# Nanobody mutations against a Rhodococcus DinB-like protein

The target is a DinB-like domain-containing protein from Rhodococcus.

Target sequence: MPSDTLPLAARTLLKQLHLVWLFTEQHVLPRIDKTAVHWEPSSNCVGVRRVDGRLAADWPDETAEVLPEPTIAWLLWHIEWWWTNTVAVCSGGTAVGPDAYEWSGSTDRIRTLRTEWAALLETADIEKTIVGLMPEPTPLWEVAGWVNFELAKNVSEISQVLTRKANTPG

Starting nanobody, numbered sequentially along the chain: EVQLVESGGGLVQAGGSLRLFCAASGFTLSNYAIAWLRQAPGKRREWVALINKKGKAWYADSVKDRFTISRDNAKNTVSLQMNSLKPEDTAIYFCARIKGLPMALWGQGTQVTVSS

Here is the predicted structure of the unmutated complex.
């Protein structure tokens, strides 16, 4: 997959992305269907709702002692939002807030983001400094490590919601 | 309840100064890095300054040596002192709480207008 002429950091990050994506593509995305997307694991959830013709994501109350559980729709929106922002900032663009990002309503945008992210890691100066994503100016190789980790975490969360739904009577 | 509020914007002559404030409610700013960003009409939002939890600051090249970001943890605020203002500094200025990937919390912004 990664070119042998790439810096070791970029090759490593691309291999990590590939492994996370195999899990995502083989074990998570095919299991998502219309009965699961908005399924609520409990009475304390965050999801995505249509408001005035627009898909709007709930924002969790950060001061709550018990954080709400996300629906699969919320997690898909969340991945799209932060990954779109990450690709934009790493490419010299700007981030948008969560209230300004409308969920695509499907998994197609996440597949596109994976392609854009891989292309960025293959072509960018992996040592360039990124500002606005981490608490300090941070080289791209370190940012990318956090990005691939966040993807793995979020797709694993989707997998757990799917498993829980399958094991819930009714 | 959990929010950031910017203040201190206004109209100022070129060469003048303004001080912006970012105030937090519902959480403690000292636990987070804080950034100032700005968005001029028709332009993309750009990073201006960043201050980490320990008070170390970084600046965009366009504002370096003219702007100073600082934090006052006792008042739960971060400020941006803007000196030697130019018409190209005209923008809505936002503060953002940086929590790491992927989250940022934004304020509503405060308008700064620099007349020639």
């Amino acid at each position: 997959m990664p070119s042998d002429t790439l810096p070791l950091a970029a090759r490593t990050l691309l291999k990590q992305l590939h492994l996370v994506w195999l899990f995502t593509e083989q074990h998570v995305l095919p299991r998502i269907d219309k009965t699961a997307v908005h399924w609520e694991p409990s009475s304390n959830c965050v999801g995505v709702r249509r408001v005035d013709g627009r898909l709007a994501a709930d924002w969790p109350d950060e001061t709550a002692e018990v954080l709400p559980e996300p629906t699969i729709a919320w997690l898909l929106w969340h991945i799209e939002w932060w990954w779109t922002n990450t690709v934009a900032v790493c490419s010299g663009g700007t981030a948008v807030g969560p209230d300004a990002y409308e969920w695509s309503g499907s998994t197609d945008r996440i597949r596109t983001l994976r392609t854009e992210w891989a292309a960025l890691l293959e072509t960018a100066d992996i040592e360039k400094t990124i500002v606005g994503l981490m608490p300090e100016p941070t080289p791209l190789w370190e940012v990318a490590g956090w990005v691939n980790f966040e993807l793995a975490k979020n797709v694993s969360e989707i997998s757990q919601v799917l498993t829980r739904k399958a094991n819930t009577p009714g | 309840e959990v929010q950031l509020v910017e203040s201190g914007g206004g109209l100022v002559q070129a060469g003048g100064s303004l001080r912006l404030f970012c105030a937090a409610s519902g959480f403690t700013l000292s636990n987070y890095a804080i950034a100032w960003l700005r968005q001029a009409p028709g332009k993309r939002r750009e990073w201006v300054a960043l201050i980490n939890k320990k008070g170390k600051a970084w600046y965009a090249d366009s504002v370096k040596d003219r702007f100073t970001i600082s934090r006052d943890n006792a008042k739960n605020t971060v400020s941006l002192q803007m000196n030697s203002l130019k018409p190209e500094d005209t923008a809505i200025y936002f503060c953002a709480r940086i929590k790491g990937l992927p989250m940022a919390l934004w304020g509503q912004g405060t308008q700064v207008t620099v007349s020639s």

All structures and outcomes here are predicted by computation, not measured.

## Leu50Tyr

How does the nanobody fare with Leu50Tyr in CDR2?

Result: The mutant ranks worse than its parent, the best design so far, and is dropped. Leu50 rests against the target's Glu136 and Pro137. Tyrosine may be too bulky there, but the mutant has no reliable pose to confirm this.

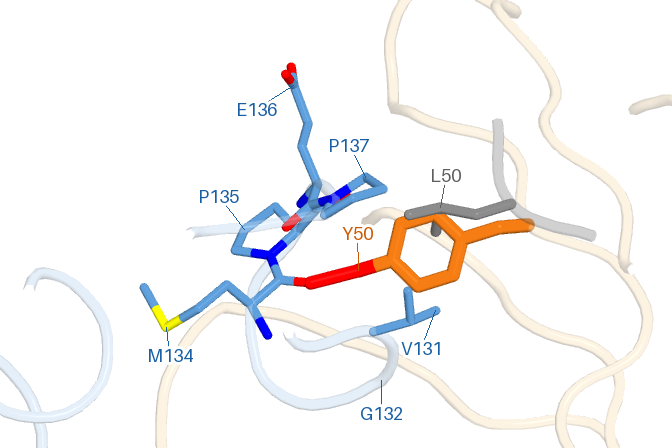
Leu50Tyr beside Glu136 and Pro137, with the old side chain gray, the new one orange and target residues blue. Dashes in these pictures mark polar contacts in a single prediction; the discussion ignores those that don't recur across predictions.

## Ala33Leu

What does Ala33Leu do in CDR1?

Result: Predicted affinity falls sharply, and the parent stays. Alanine's methyl group touches the target's Pro135. The mutant cannot be placed confidently, so crowding by the longer leucine is only an inference.

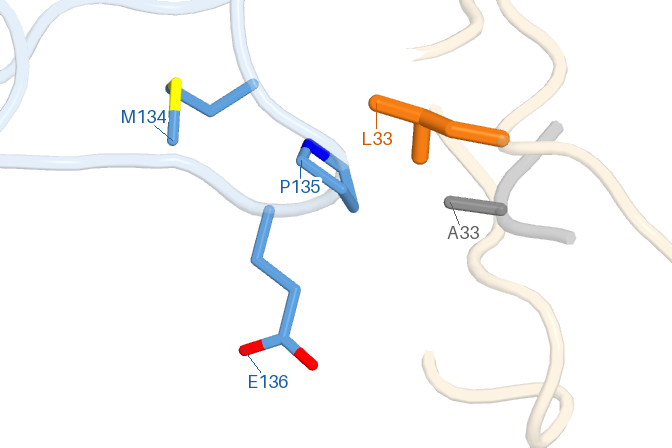
Ala33Leu near target Met134, Pro135 and Glu136.

## Asn52Phe

What follows when Asn52Phe puts an aromatic ring in CDR2?

Result: This mutant ranks far worse and is discarded. Asn52 hydrogen-bonds to the target's Glu136, which phenylalanine's side chain cannot do. That loss may matter, although the new pose is uncertain.

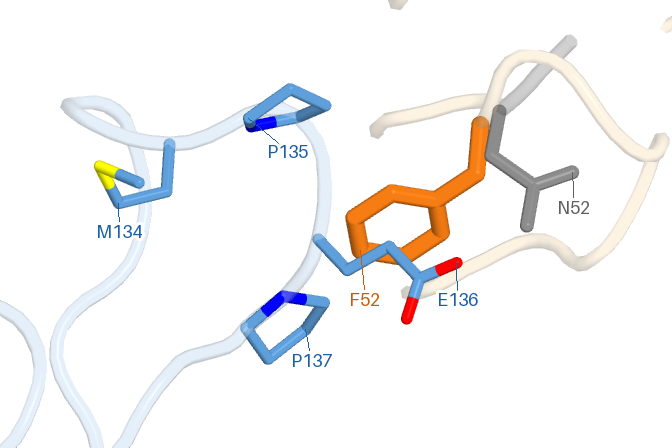
Asn52Phe, laid onto the parent's pose, near target Pro135 and Glu136.

## Leu50Thr

How does the smaller, more polar side chain of Leu50Thr compare in CDR2?

Result: It ranks worse, so leucine remains. No dependable pose emerges, but threonine may cover the target's Glu136 and Pro137 less well. Together with tyrosine, it suggests a preference for leucine's size and nonpolar shape.

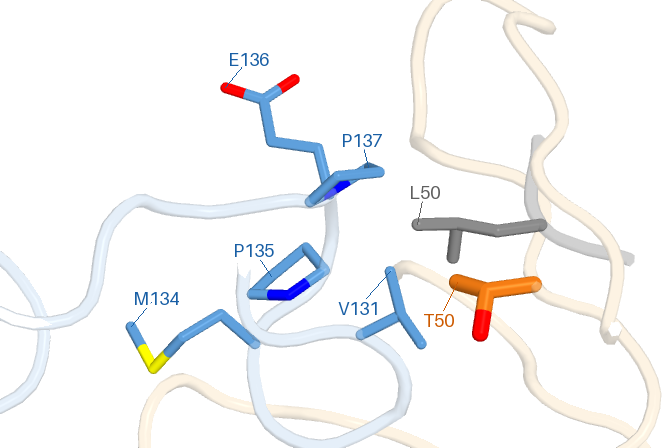
Leu50Thr beside target Glu136 and Pro137.

## Lys53Asp and Gly100His

What happens when Lys53Asp in CDR2 accompanies Gly100His in CDR3?

Result: Predicted affinity rises, and the mutant becomes the parent. Position 53 makes no consistent target contact with either side chain. Gly100 only grazes the target's Leu133 and Pro135, whereas histidine lies against Met134, Pro135 and Trp146, while the binder's Ile98 loses contact with Pro135. The ring plausibly fills empty space, though neither mutation is tested alone.

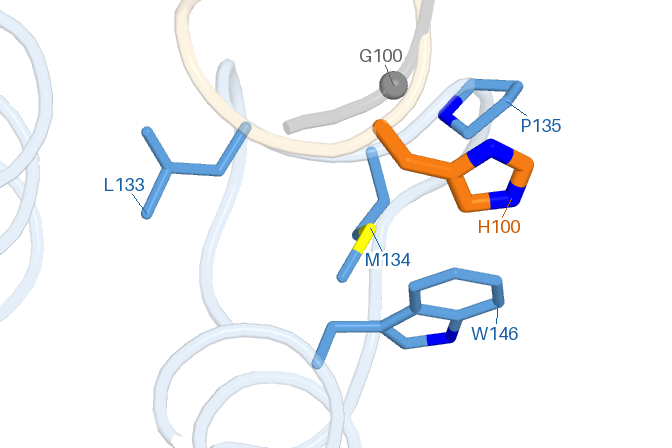
Gly100His among target Leu133, Met134, Pro135 and Trp146.

## Arg97Lys

Does Arg97Lys, which preserves a positive charge in CDR3, alter the ranking?

Result: The mutant ranks worse and is set aside. Both residues form a salt bridge with the target's Glu62, so the contacts do not explain the difference. Arginine's broad guanidinium group may offer better hydrogen-bond geometry.

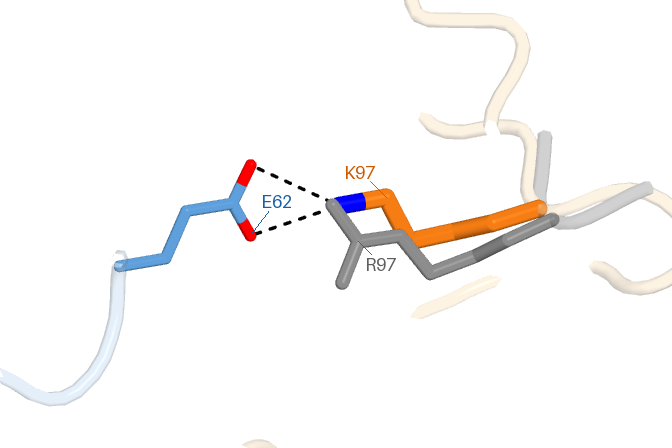
Arg97Lys with target Glu62.

## Trp58Ala

What is the effect of Trp58Ala in CDR2?

Result: Predicted affinity falls steeply, so tryptophan is kept. Its indole ring covers the target's Glu136 and Pro137. Aromatic rings pack well against proline, and a methyl group probably cannot substitute, though the mutant's placement is unresolved.

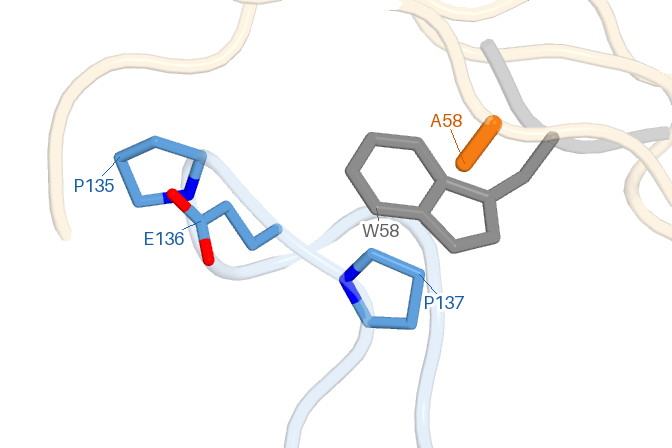
Trp58Ala near target Pro135, Glu136 and Pro137.

## Asn52Ser and Arg97Ser

How do Asn52Ser in CDR2 and Arg97Ser in CDR3 fare together?

Result: The pair ranks far worse, and neither is kept. Ser52 loses the hydrogen bond to the target's Glu136 and merely brushes Pro135, while Ser97 loses the salt bridge to Glu62. The binder's Met103 gains contact with target Trp59. Both serines seem too short, but their effects cannot be separated.

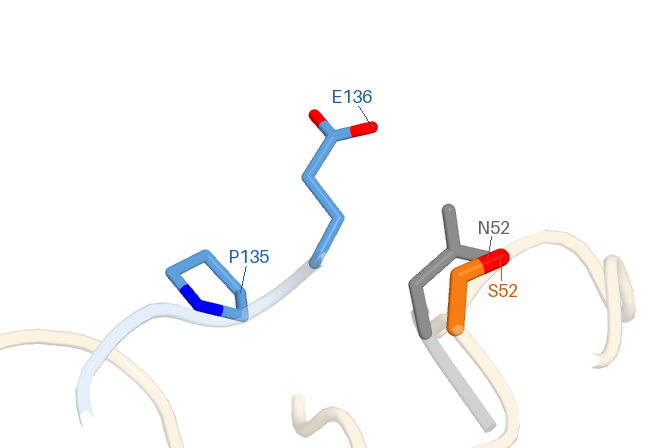
Asn52Ser beside target Pro135 and Glu136.

## Pro102Arg, Ala104Asp and Leu105Phe

What comes of combining Pro102Arg, Ala104Asp and Leu105Phe in CDR3?

Result: The mutant ranks better, and all three carry forward. Pro102 touches the target's Trp82; arginine instead lies against Trp81, hydrogen-bonds to His78 and forms a salt bridge with Glu150. Asp104 meets target Trp81, which alanine only skims. Phe105 reaches target Trp59 and Pro98, where leucine has no lasting contact. Charge pairing and aromatic packing could both contribute.

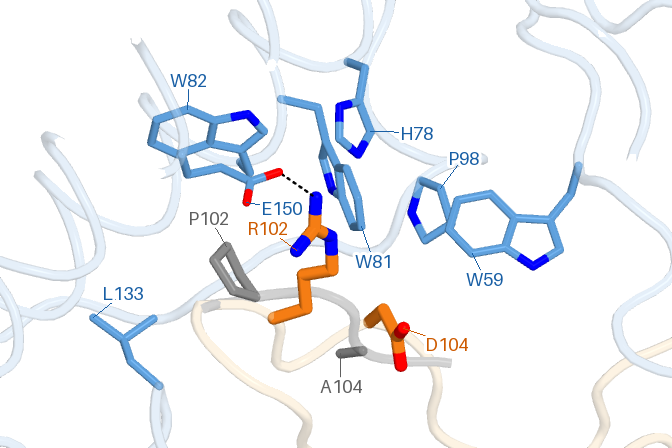
Pro102Arg and Ala104Asp near target His78, Trp81, Trp82 and Glu150.

## Arg97Trp

How does CDR3 respond to Arg97Trp?

Result: Predicted affinity falls, leaving the parent in place. Neutral tryptophan cannot keep the salt bridge and scarcely reaches the target's Glu62. The binder's Arg102 now pairs with Glu62, abandoning target His78 and Glu150, so the cost may extend along the loop.

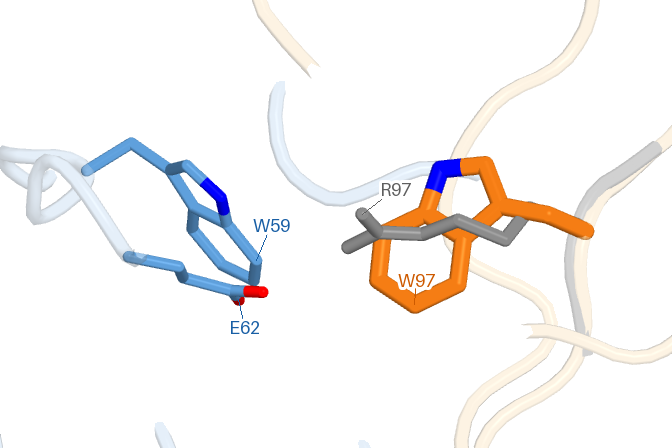
Arg97Trp with target Trp59 and Glu62.

## Leu101Val

What happens when Leu101Val shortens a CDR3 side chain?

Result: Valine ranks better, giving a new parent. It loses leucine's contact with the target's Trp82 but retains Trp146, Val147, Glu150 and a backbone hydrogen bond to Leu133. The binder's Arg102 gains its own backbone bond to Leu133, suggesting that the loop settles more closely.

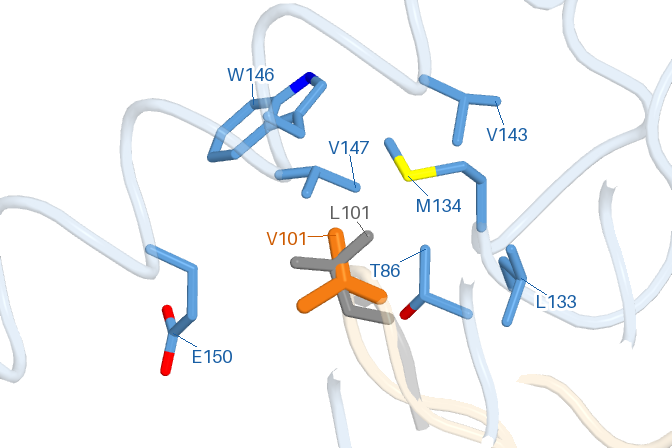
Leu101Val among target Leu133, Trp146, Val147 and Glu150.

## Phe27Ile, Arg97His and Lys99Met

Where does a mutant with Phe27Ile in CDR1, plus Arg97His and Lys99Met in CDR3, rank?

Result: It ranks far worse and is dropped. Ile27 touches the target's Glu62 more fully than phenylalanine does, but His97 loses the salt bridge, and Met99 loses lysine's faint contact with target Leu133. The binder's Arg102 also gives up hydrogen bonds to His78 and Leu133. Losing Arg97 is a likely cause, though not isolated here.

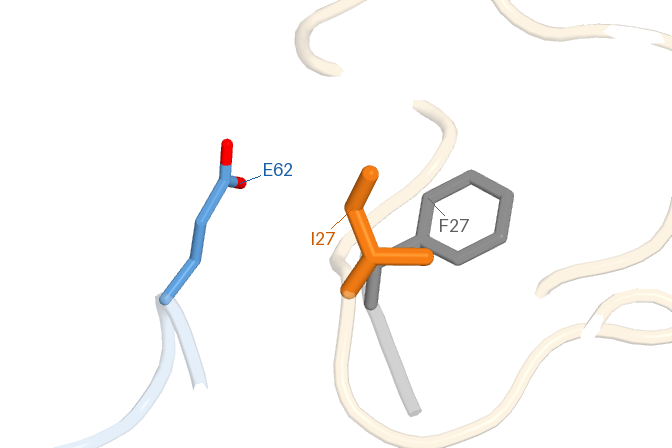
Phe27Ile beside target Glu62.

## Arg102Glu

What does the CDR3 charge reversal Arg102Glu do?

Result: Predicted affinity falls, so arginine stays. Glutamate still hydrogen-bonds to the target's His78 and touches Trp81, but the backbone bond to Leu133 disappears. A negative charge also sits near target Glu150 in place of the salt bridge, making repulsion a likely explanation.

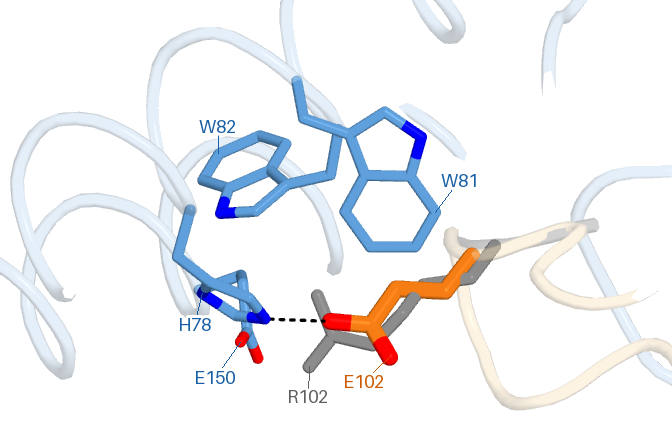
Arg102Glu near target His78, Trp81 and Glu150.

## Asp104Ala

What if Asp104Ala restores the starting residue at this CDR3 position?

Result: The mutant ranks better and is adopted. Both residues touch the target's Trp81, whose ring may prefer a methyl group to a carboxylate. Elsewhere in the binder, Met103 gains a backbone hydrogen bond to target Asn85, Val2 and Trp106 replace Phe105 against target Trp59, and Arg102 loses its bonds to His78 and Leu133. The earlier triple mutant may have improved despite its aspartate.

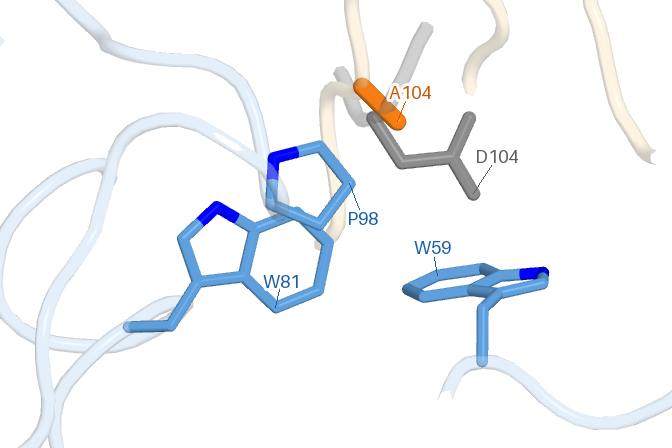
Asp104Ala near target Trp59, Trp81 and Pro98.

## Arg97Tyr

How does Arg97Tyr in CDR3 compare with the parent?

Result: Predicted affinity falls a long way, and the mutation is rejected. Tyrosine leans on the target's Trp59 instead of pairing with Glu62. The binder's Tyr32 gains a hydrogen bond to Glu62, apparently a poor substitute, while Leu50 and Asn52 lose contact with target Pro137 and Pro135, respectively.

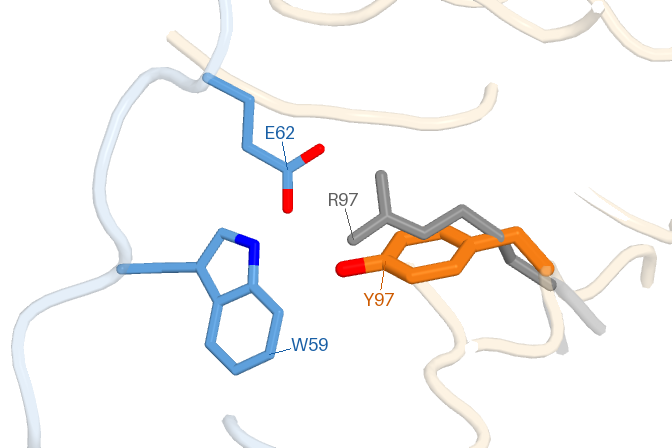
Arg97Tyr with target Trp59 and Glu62.

## What the target wants from a binder

The best design carries Lys53Asp, Gly100His, Leu101Val, Pro102Arg and Leu105Phe. It ranks far better than the start and has a confidently predicted interface.

Final sequence: EVQLVESGGGLVQAGGSLRLFCAASGFTLSNYAIAWLRQAPGKRREWVALINDKGKAWYADSVKDRFTISRDNAKNTVSLQMNSLKPEDTAIYFCARIKHVRMAFWGQGTQVTVSS

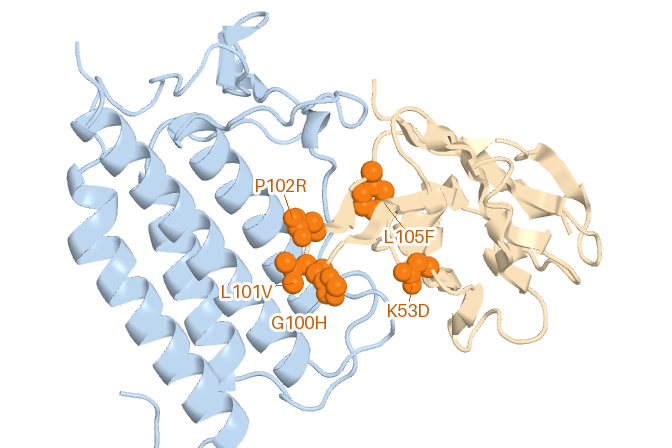
The final complex, with the target pale blue, the binder pale orange and side chains that differ from the start as orange spheres.

The predictions favor arginines at binder positions 97 and 102, paired with the target's Glu62 and Glu150, even though Arg102 lies near target Lys153. They also favor compact, nonpolar side chains against the target's helices: Val101 on Trp146 and Val147, and Ala104 on Trp81. The binder's His100 adds packing on target Met134, Pro135 and Trp146, but is tested only in combination.

Along the target loop from Pro135 to Pro137, the predictions favor the binder's original residues: small Ala33, aliphatic Leu50, polar Asn52 and aromatic Trp58. They disfavor added bulk at 33, 50 or 52, trimming at 50 or 58, negative charge at 102 or 104, and every tested replacement of Arg97, even lysine.